Scientist: The target is a putative four and a half LIM domains protein from Entamoeba, possibly just one domain of it, with this sequence: MSLECSGCHKLFKELNSGLKGTSWCDECFNYKQCAKCGNPITRNMVIVKTFEGKDYHAECFKCVACKTRIKKEPIVYDGKFYCQECGEPCGGCGKPIGMSFLEVFGKKWHEGCVKCVKCNRQIGDEQFYEEDGKPICAVCVDYDN

The starting design is a 63-residue minibinder: GPPNYATLRVPSPKGYTLTFPYDPRRRVYRVILRRRDGSETVLEIRDRREFRRVMAMLRRRAQ

This is the structural model for those sequences.
Amino acid sequence: MSLECSGCHKLFKELNSGLKGTSWCDECFNYKQCAKCGNPITRNMVIVKTFEGKDYHAECFKCVACKTRIKKEPIVYDGKFYCQECGEPCGGCGKPIGMSFLEVFGKKWHEGCVKCVKCNRQIGDEQFYEEDGKPICAVCVDYDN
Amino acid sequence: GPPNYATLRVPSPKGYTLTFPYDPRRRVYRVILRRRDGSETVLEIRDRREFRRVMAMLRRRAQ
Repeated sequence: MSLECSGCHKLFKELNSGLKGTSWCDECFNYKQCAKCGNPITRNMVIVKTFEGKDYHAECFKCVACKTRIKKEPIVYDGKFYCQECGEPCGGCGKPIGMSFLEVFGKKWHEGCVKCVKCNRQIGDEQFYEEDGKPICAVCVDYDN
Repeated sequence: GPPNYATLRVPSPKGYTLTFPYDPRRRVYRVILRRRDGSETVLEIRDRREFRRVMAMLRRRAQ
């Protein structure tokens, strides 16, 4: 009875158990492990990412926002990987911007982060004013005392 | 200083980008769909409620 290795697809009498129902020969099992999913990275894999001393499958090295493989260096926030575009800081909260955003004052902002600095109401599609890079709604700019 | 208006940008995994400039100074709202080949479709909407309805529909379709 022969078993197929999940990595090299060769047949063996015995295999090491991996995660999520995978099975691995000794060579594949002991070479490298993906820091994201925990399964082996085999020698025959062409595209392997290494970041901060850890190895990753290309499919495990993805932006958490857009799910696209990260080809360049990731932006890391709160232990999560973002591509350079999705990882840009929000002008309001400083967190990764993600896929959808408002362009305000030359920066990208989450929709919910474009709030009046005085009254904290979300501005939405209404006109607003700028003070020191922050939005002020029309009501509050007139009530400045 | 002069008033500001935001511009909403929504890239789609279907290969286009929606842009909603919120500037009503031209007395219209605009919806811009830009494809990967650089071509654009522009819709002008005069009614704010209709603009918001079209925006919501197109954002749902973009996903």

How does it sit on the target?

Colleague: The structures, and every verdict on whether a mutation helps, harms or preserves binding, come from computation rather than measurement. The binder's first strand pairs with a target strand, making backbone hydrogen bonds from Thr7 to target Glu103 and from Arg9 to target Phe101. The preceding loop lies against target Leu102, Phe105 and Gln127 through Tyr129. From the binder's helix, Arg48 and Arg52 form salt bridges with target Asp125, and Arg59 with target Glu111.

Scientist: The first step combines P2G, Y22H and F51M. What happens?

Colleague: Predicted binding is reduced, and the variant cannot be placed reliably on the target. In the starting binder, Tyr22 on the second strand rests against target Asp125, while Phe51 grazes that residue and Pro2 grazes target Tyr129. Lost packing or a floppier loop could be responsible, but the mutations cannot be separated.

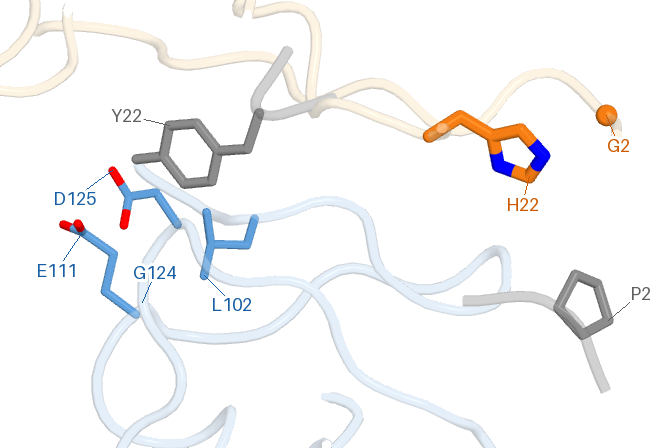
Y22H and P2G are overlaid on the earlier pose near target Leu102, Glu111, Gly124 and Asp125, with old side chains gray, new ones orange and target residues blue. The close-ups each come from a single predicted structure, whose polar contacts are dashed; a bond that most other predictions lack is treated as absent in the text.

Scientist: What about R52F, in the helix?

Colleague: It is inferior by the score, with no dependable pose. Binder Arg52 pairs with the carboxylate of target Asp125. Phenylalanine has no charge to offer, so it probably makes a poor neighbor for that acidic loop.

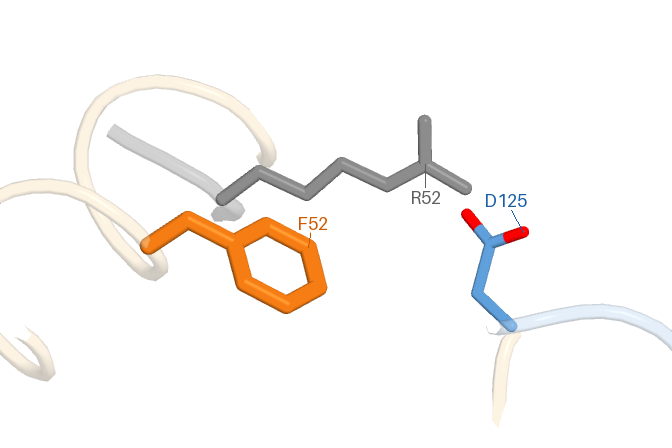
R52F is shown beside target Asp125.

Scientist: And R9N, on the first strand?

Colleague: That reduces predicted binding and leaves the placement uncertain. Besides its backbone pairing, binder Arg9 lies across target Phe101 and Glu103 and forms a salt bridge with the latter. Asparagine may be too short to cover that surface.

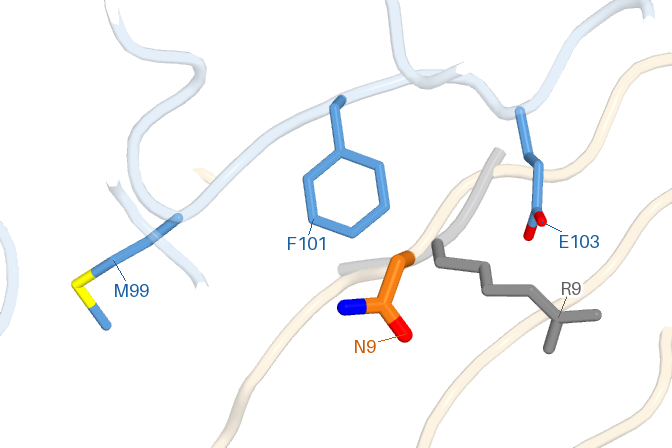
R9N appears with target Met99, Phe101 and Glu103.

Scientist: How does Y5Q fare?

Colleague: Predicted binding is reduced, and no clear pose emerges. Tyr5, in the binder's opening loop, both leans on target Gln127 and hydrogen-bonds to it. Glutamine can also make hydrogen bonds, which suggests that the ring's shape or reach matters.

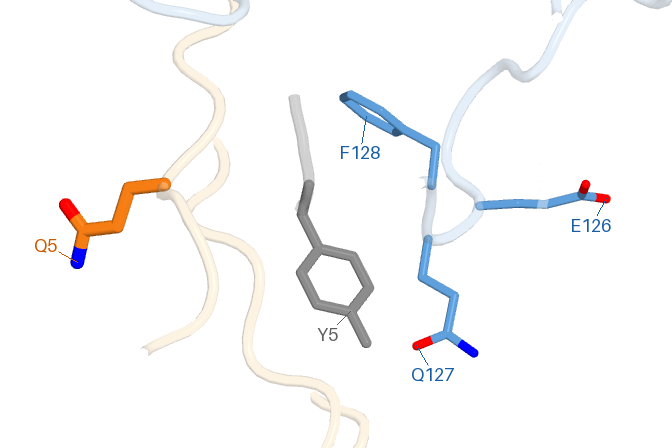
Y5Q is laid onto the earlier pose beside target Glu126, Gln127 and Phe128.

Scientist: And Y5K at the same position?

Colleague: It too is inferior by the score and lacks a reliable pose. Lysine might seem suited to the nearby target Glu126, but a flexible charged chain apparently cannot replace the tyrosine's fit against target Gln127.

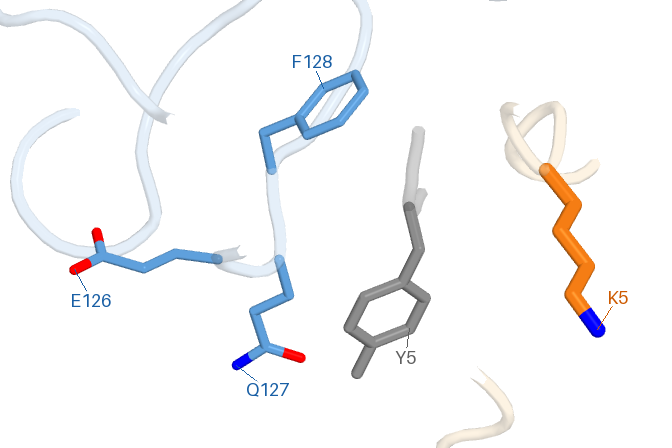
Y5K is superimposed on the earlier pose near target Glu126, Gln127 and Phe128.

Scientist: What does A6S do?

Colleague: Predicted binding is reduced, again without a trustworthy placement. The methyl group of Ala6, in the same binder loop, sits against target Leu102. Serine plausibly puts a hydroxyl in a greasy spot where it gives up water for little return.

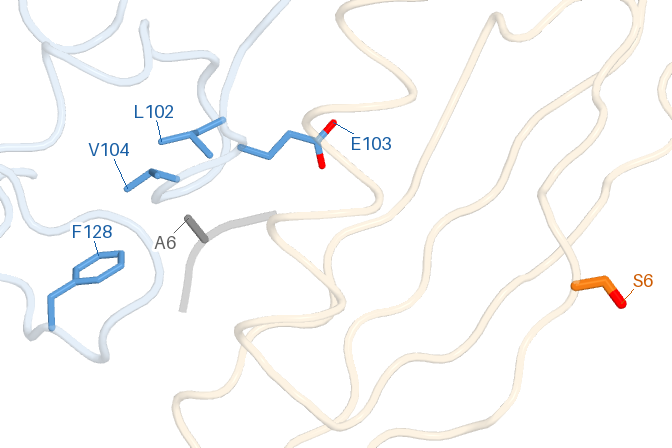
A6S is set on the earlier pose among target Leu102, Glu103, Val104 and Phe128.

Scientist: The next step brings N4Y, P21R and R59K together. How does it compare?

Colleague: Predicted binding is improved, and this variant replaces the start as the working design. Binder Tyr4 keeps the asparagine's packing against target Phe105 and Phe128 and the main-chain bond to Phe128. It gives up a side-chain hydrogen bond to that backbone but reaches target Tyr129, adding to a cluster of aromatic rings. Position 21 on the binder's second strand has no lasting contact before or after, and Lys59 preserves the salt bridge to target Glu111. Tyr4 changes the contacts most, but no variant isolates its contribution.

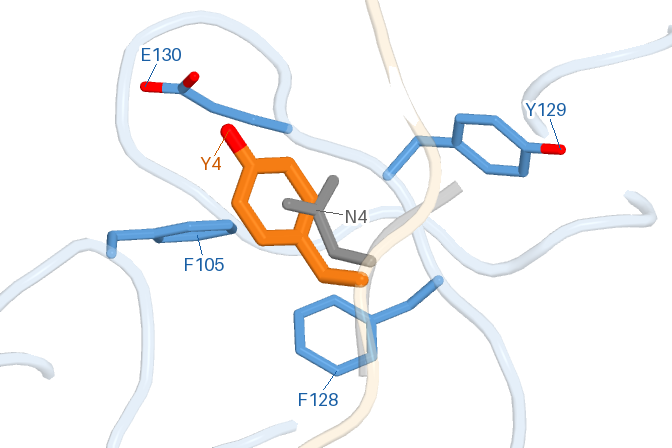
N4Y is shown with target Phe105, Phe128, Tyr129 and Glu130.

Scientist: On that background, what comes of Y4W, L8H and R48I?

Colleague: The combination is inferior by the score. Binder Trp4 holds on to target Phe105 and Phe128 but loses Tyr129. On the first strand, His8 still touches target Leu102, but trades Glu111 for Asp125 and a hydrogen bond to the Gly124 backbone. Ile48 forfeits the salt bridges that Arg48 makes in the working design with target Asp125 and Glu126. Any of these losses could contribute.

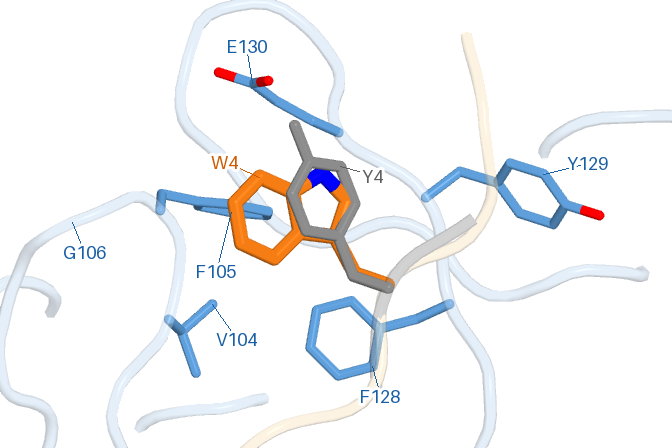
Y4W is drawn among target residues including Phe105, Phe128 and Tyr129.

Scientist: What about T41L, on the fourth strand?

Colleague: Predicted binding is essentially unchanged. Neither threonine nor leucine at this binder position engages the target consistently, so the extra hydrophobic surface seems to have nothing to act on. The working design keeps Thr41.

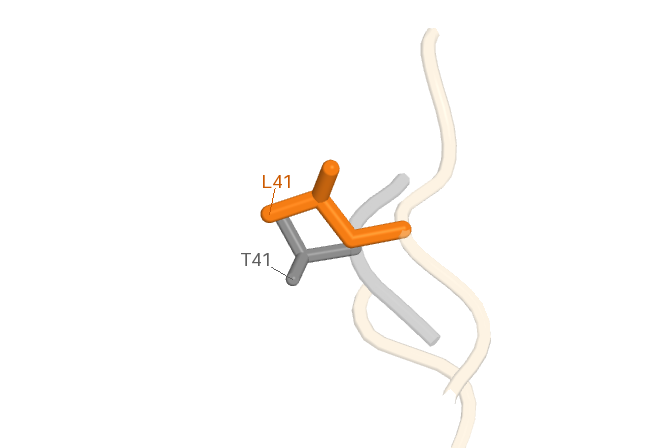
T41L is shown with no target residue near enough to draw.

Scientist: And P3E, Y29G and R48L together?

Colleague: Predicted binding is greatly reduced, and the complex has no convincing arrangement. Binder Pro3 normally nestles against target Gln127 and Tyr129, Tyr29 just brushes target Asp125, and Arg48 pairs with target Asp125 and Glu126. The mutations make the binder more negative opposite an acidic surface, and glycine may destabilize its third strand. How the damage divides among them is unknown.

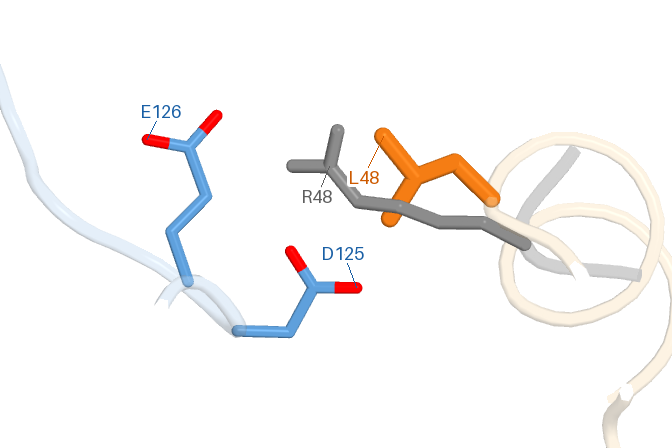
R48L is overlaid on the earlier pose next to target Asp125 and Glu126.

Scientist: Back on the first strand, how does R9Q do?

Colleague: It is inferior by the score. Binder Gln9 retains the backbone bond and packing with target Phe101, and Pro11 picks up a contact with target Ser100. At target Glu103, however, the salt bridge becomes a hydrogen bond and the packing disappears. As with asparagine, a smaller side chain may cover too little of the target strand.

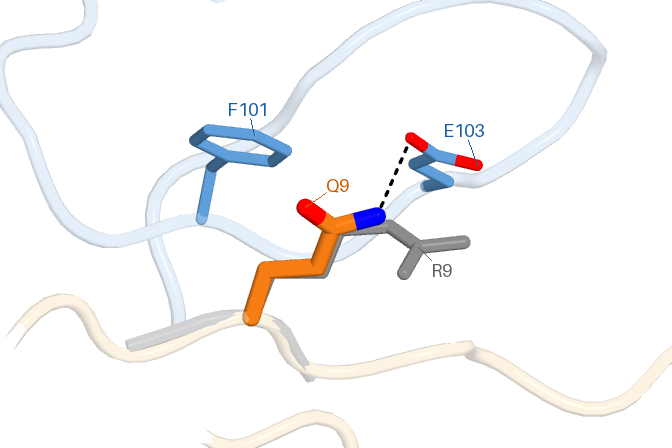
R9Q appears opposite target Phe101 and Glu103.

Scientist: What does R48K change?

Colleague: It leaves predicted binding about the same. Binder Lys48 keeps the salt bridge to target Glu126 and loses the one to Asp125, while binder Arg52 gains one to Glu126. The positive side chains seem able to share this acidic loop in more than one way. Arg48 stays in the working design.

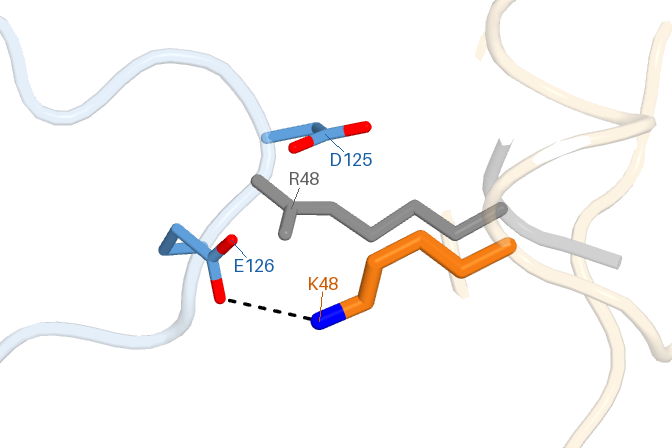
R48K is shown with target Asp125 and Glu126.

Scientist: And M55R, further along the helix?

Colleague: This one is superior by the score and joins the working design. Binder Met55 has no stable contact with the target, whereas arginine forms a salt bridge with target Asp125. The likely benefit is that an unused position, on the same helical face as Arg48 and Arg52, now adds complementary charge.

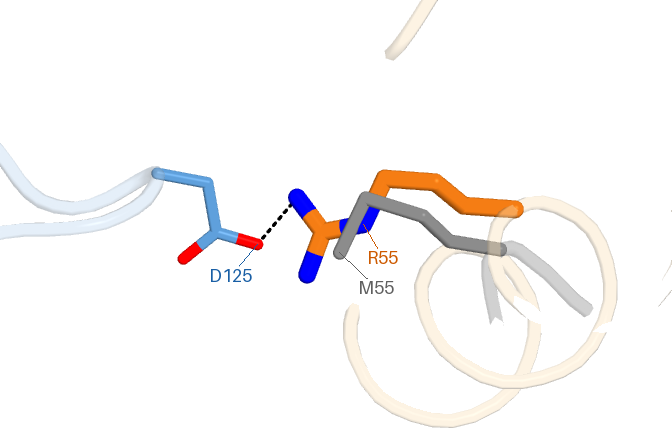
M55R is drawn beside target Asp125.

Scientist: How about V10I?

Colleague: Predicted binding is reduced. Val10, on the binder's first strand, only skims target Ser100, and isoleucine packs against it more fully. The contacts do not explain the loss, but they show that closer contact is no guarantee of a gain.

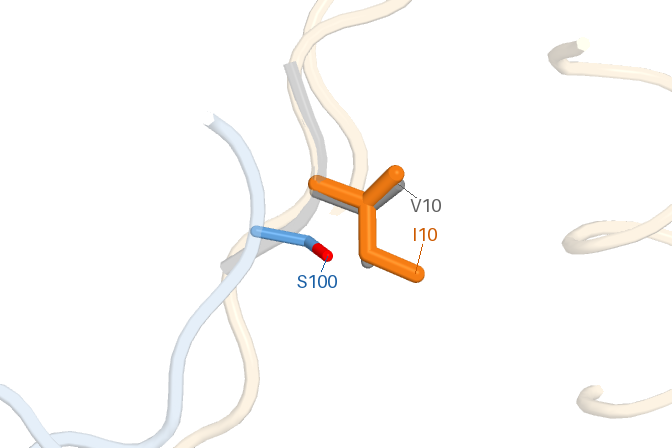
V10I appears next to target Ser100.

Scientist: What happens with L8F?

Colleague: It is far inferior by the score. Binder Leu8 fits against target Leu102 and Glu111. Phenylalanine keeps those neighbors and also meets target Ser100 and Phe101, so the trouble may be a rigid, bulky ring crowding the place where the strands pair.

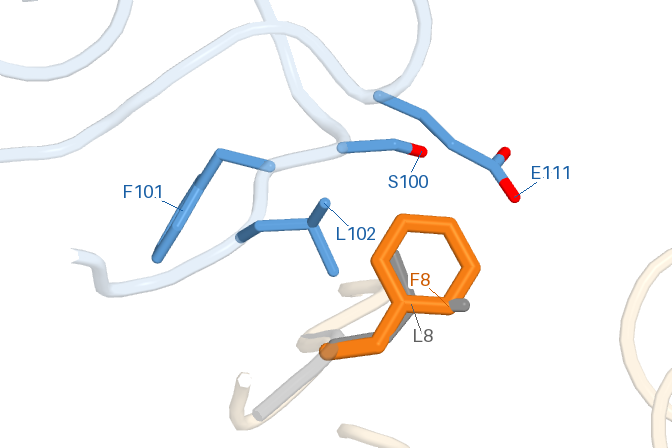
L8F is shown among target Ser100, Phe101, Leu102 and Glu111.

Scientist: And L8Y?

Colleague: Predicted binding is again sharply reduced. Tyrosine touches the same target residues as phenylalanine and adds a hydrogen bond to Glu111, while binder Tyr5 loses its contact with target Glu126. The new bond does not rescue the ring, which supports the idea that this site suits leucine's smaller, branched shape.

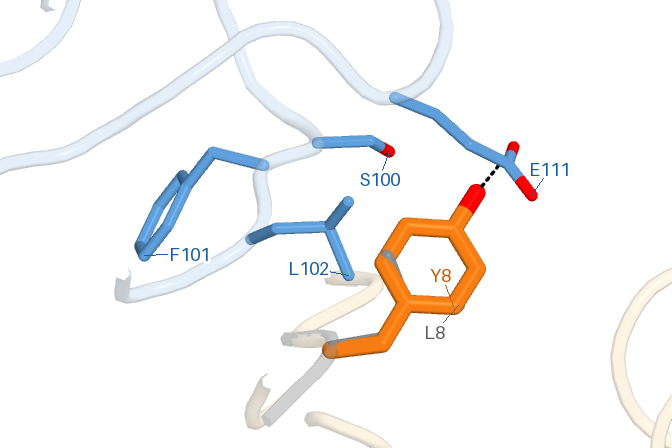
L8Y is drawn with target Ser100, Phe101, Leu102 and Glu111.

Scientist: What is the effect of P11R?

Colleague: Predicted binding is improved, and the mutation is carried forward. Pro11, on the binder's first strand, simply rests on target Met99. Arginine keeps that packing and adds a backbone hydrogen bond with Met99, a hydrogen bond to the backbone of target Gly98 and a salt bridge with target Glu85. Binder Pro13 also settles against Met99. Proline lacks a backbone NH, so replacing it probably lets the strand pairing extend, while the long side chain reaches another acidic patch.

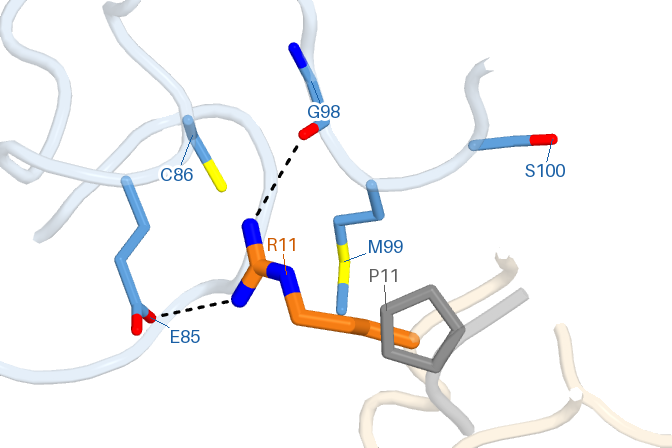
P11R is shown with target Glu85, Cys86, Gly98, Met99 and Ser100.

Scientist: And R9Y?

Colleague: Predicted binding is effectively unchanged, so Arg9 remains. Binder Tyr9 keeps the backbone bond to target Phe101 and lies across both Phe101 and Glu103, with a hydrogen bond to Glu103 in place of the salt bridge. Set beside the asparagine and glutamine results, this suggests that covering both residues matters more than carrying a charge.

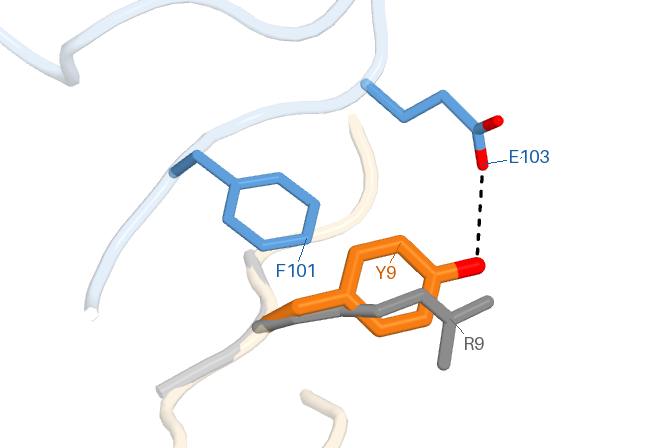
R9Y appears beside target Phe101 and Glu103.

Scientist: Which design comes out best overall?

Colleague: The one carrying N4Y, P11R, P21R, M55R and R59K. It is far superior to the start by the score, and its interface is predicted with confidence. Its sequence is: GPPYYATLRVRSPKGYTLTFRYDPRRRVYRVILRRRDGSETVLEIRDRREFRRVRAMLKRRAQ

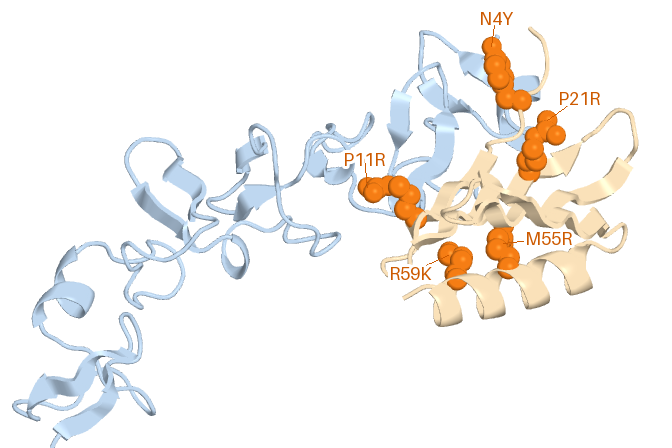
The final complex is shown with the target pale blue, the binder pale orange and the side chains that differ from the start as orange spheres.

Scientist: So what does this target want from a binder?

Colleague: The predictions favor a strand that pairs with target Met99, Phe101 and Glu103 through binder positions 11, 9 and 7. Along it, they favor arginine at 11 to reach target Glu85, a large side chain such as arginine or tyrosine at 9, valine over isoleucine at 10, and leucine at 8 against target Leu102. In the preceding loop, they favor alanine at 6 and tyrosine at 5 against target Gln127. Tyrosine at 4 fits the target's aromatic cluster, though its support comes from a combined step.

On the binder's helix, they favor positive charge at 48, 52 and 55 facing target Asp125 and Glu126, with lysine serving about as well as arginine at 48. Either residue at 59 pairs with target Glu111. The clearest thing to avoid for predicted binding is an aromatic ring at binder position 8, followed by shorter amides at 9, loss of the ring at 5, a hydroxyl at 6 and hydrophobic replacements for the charges facing the target's acidic loop.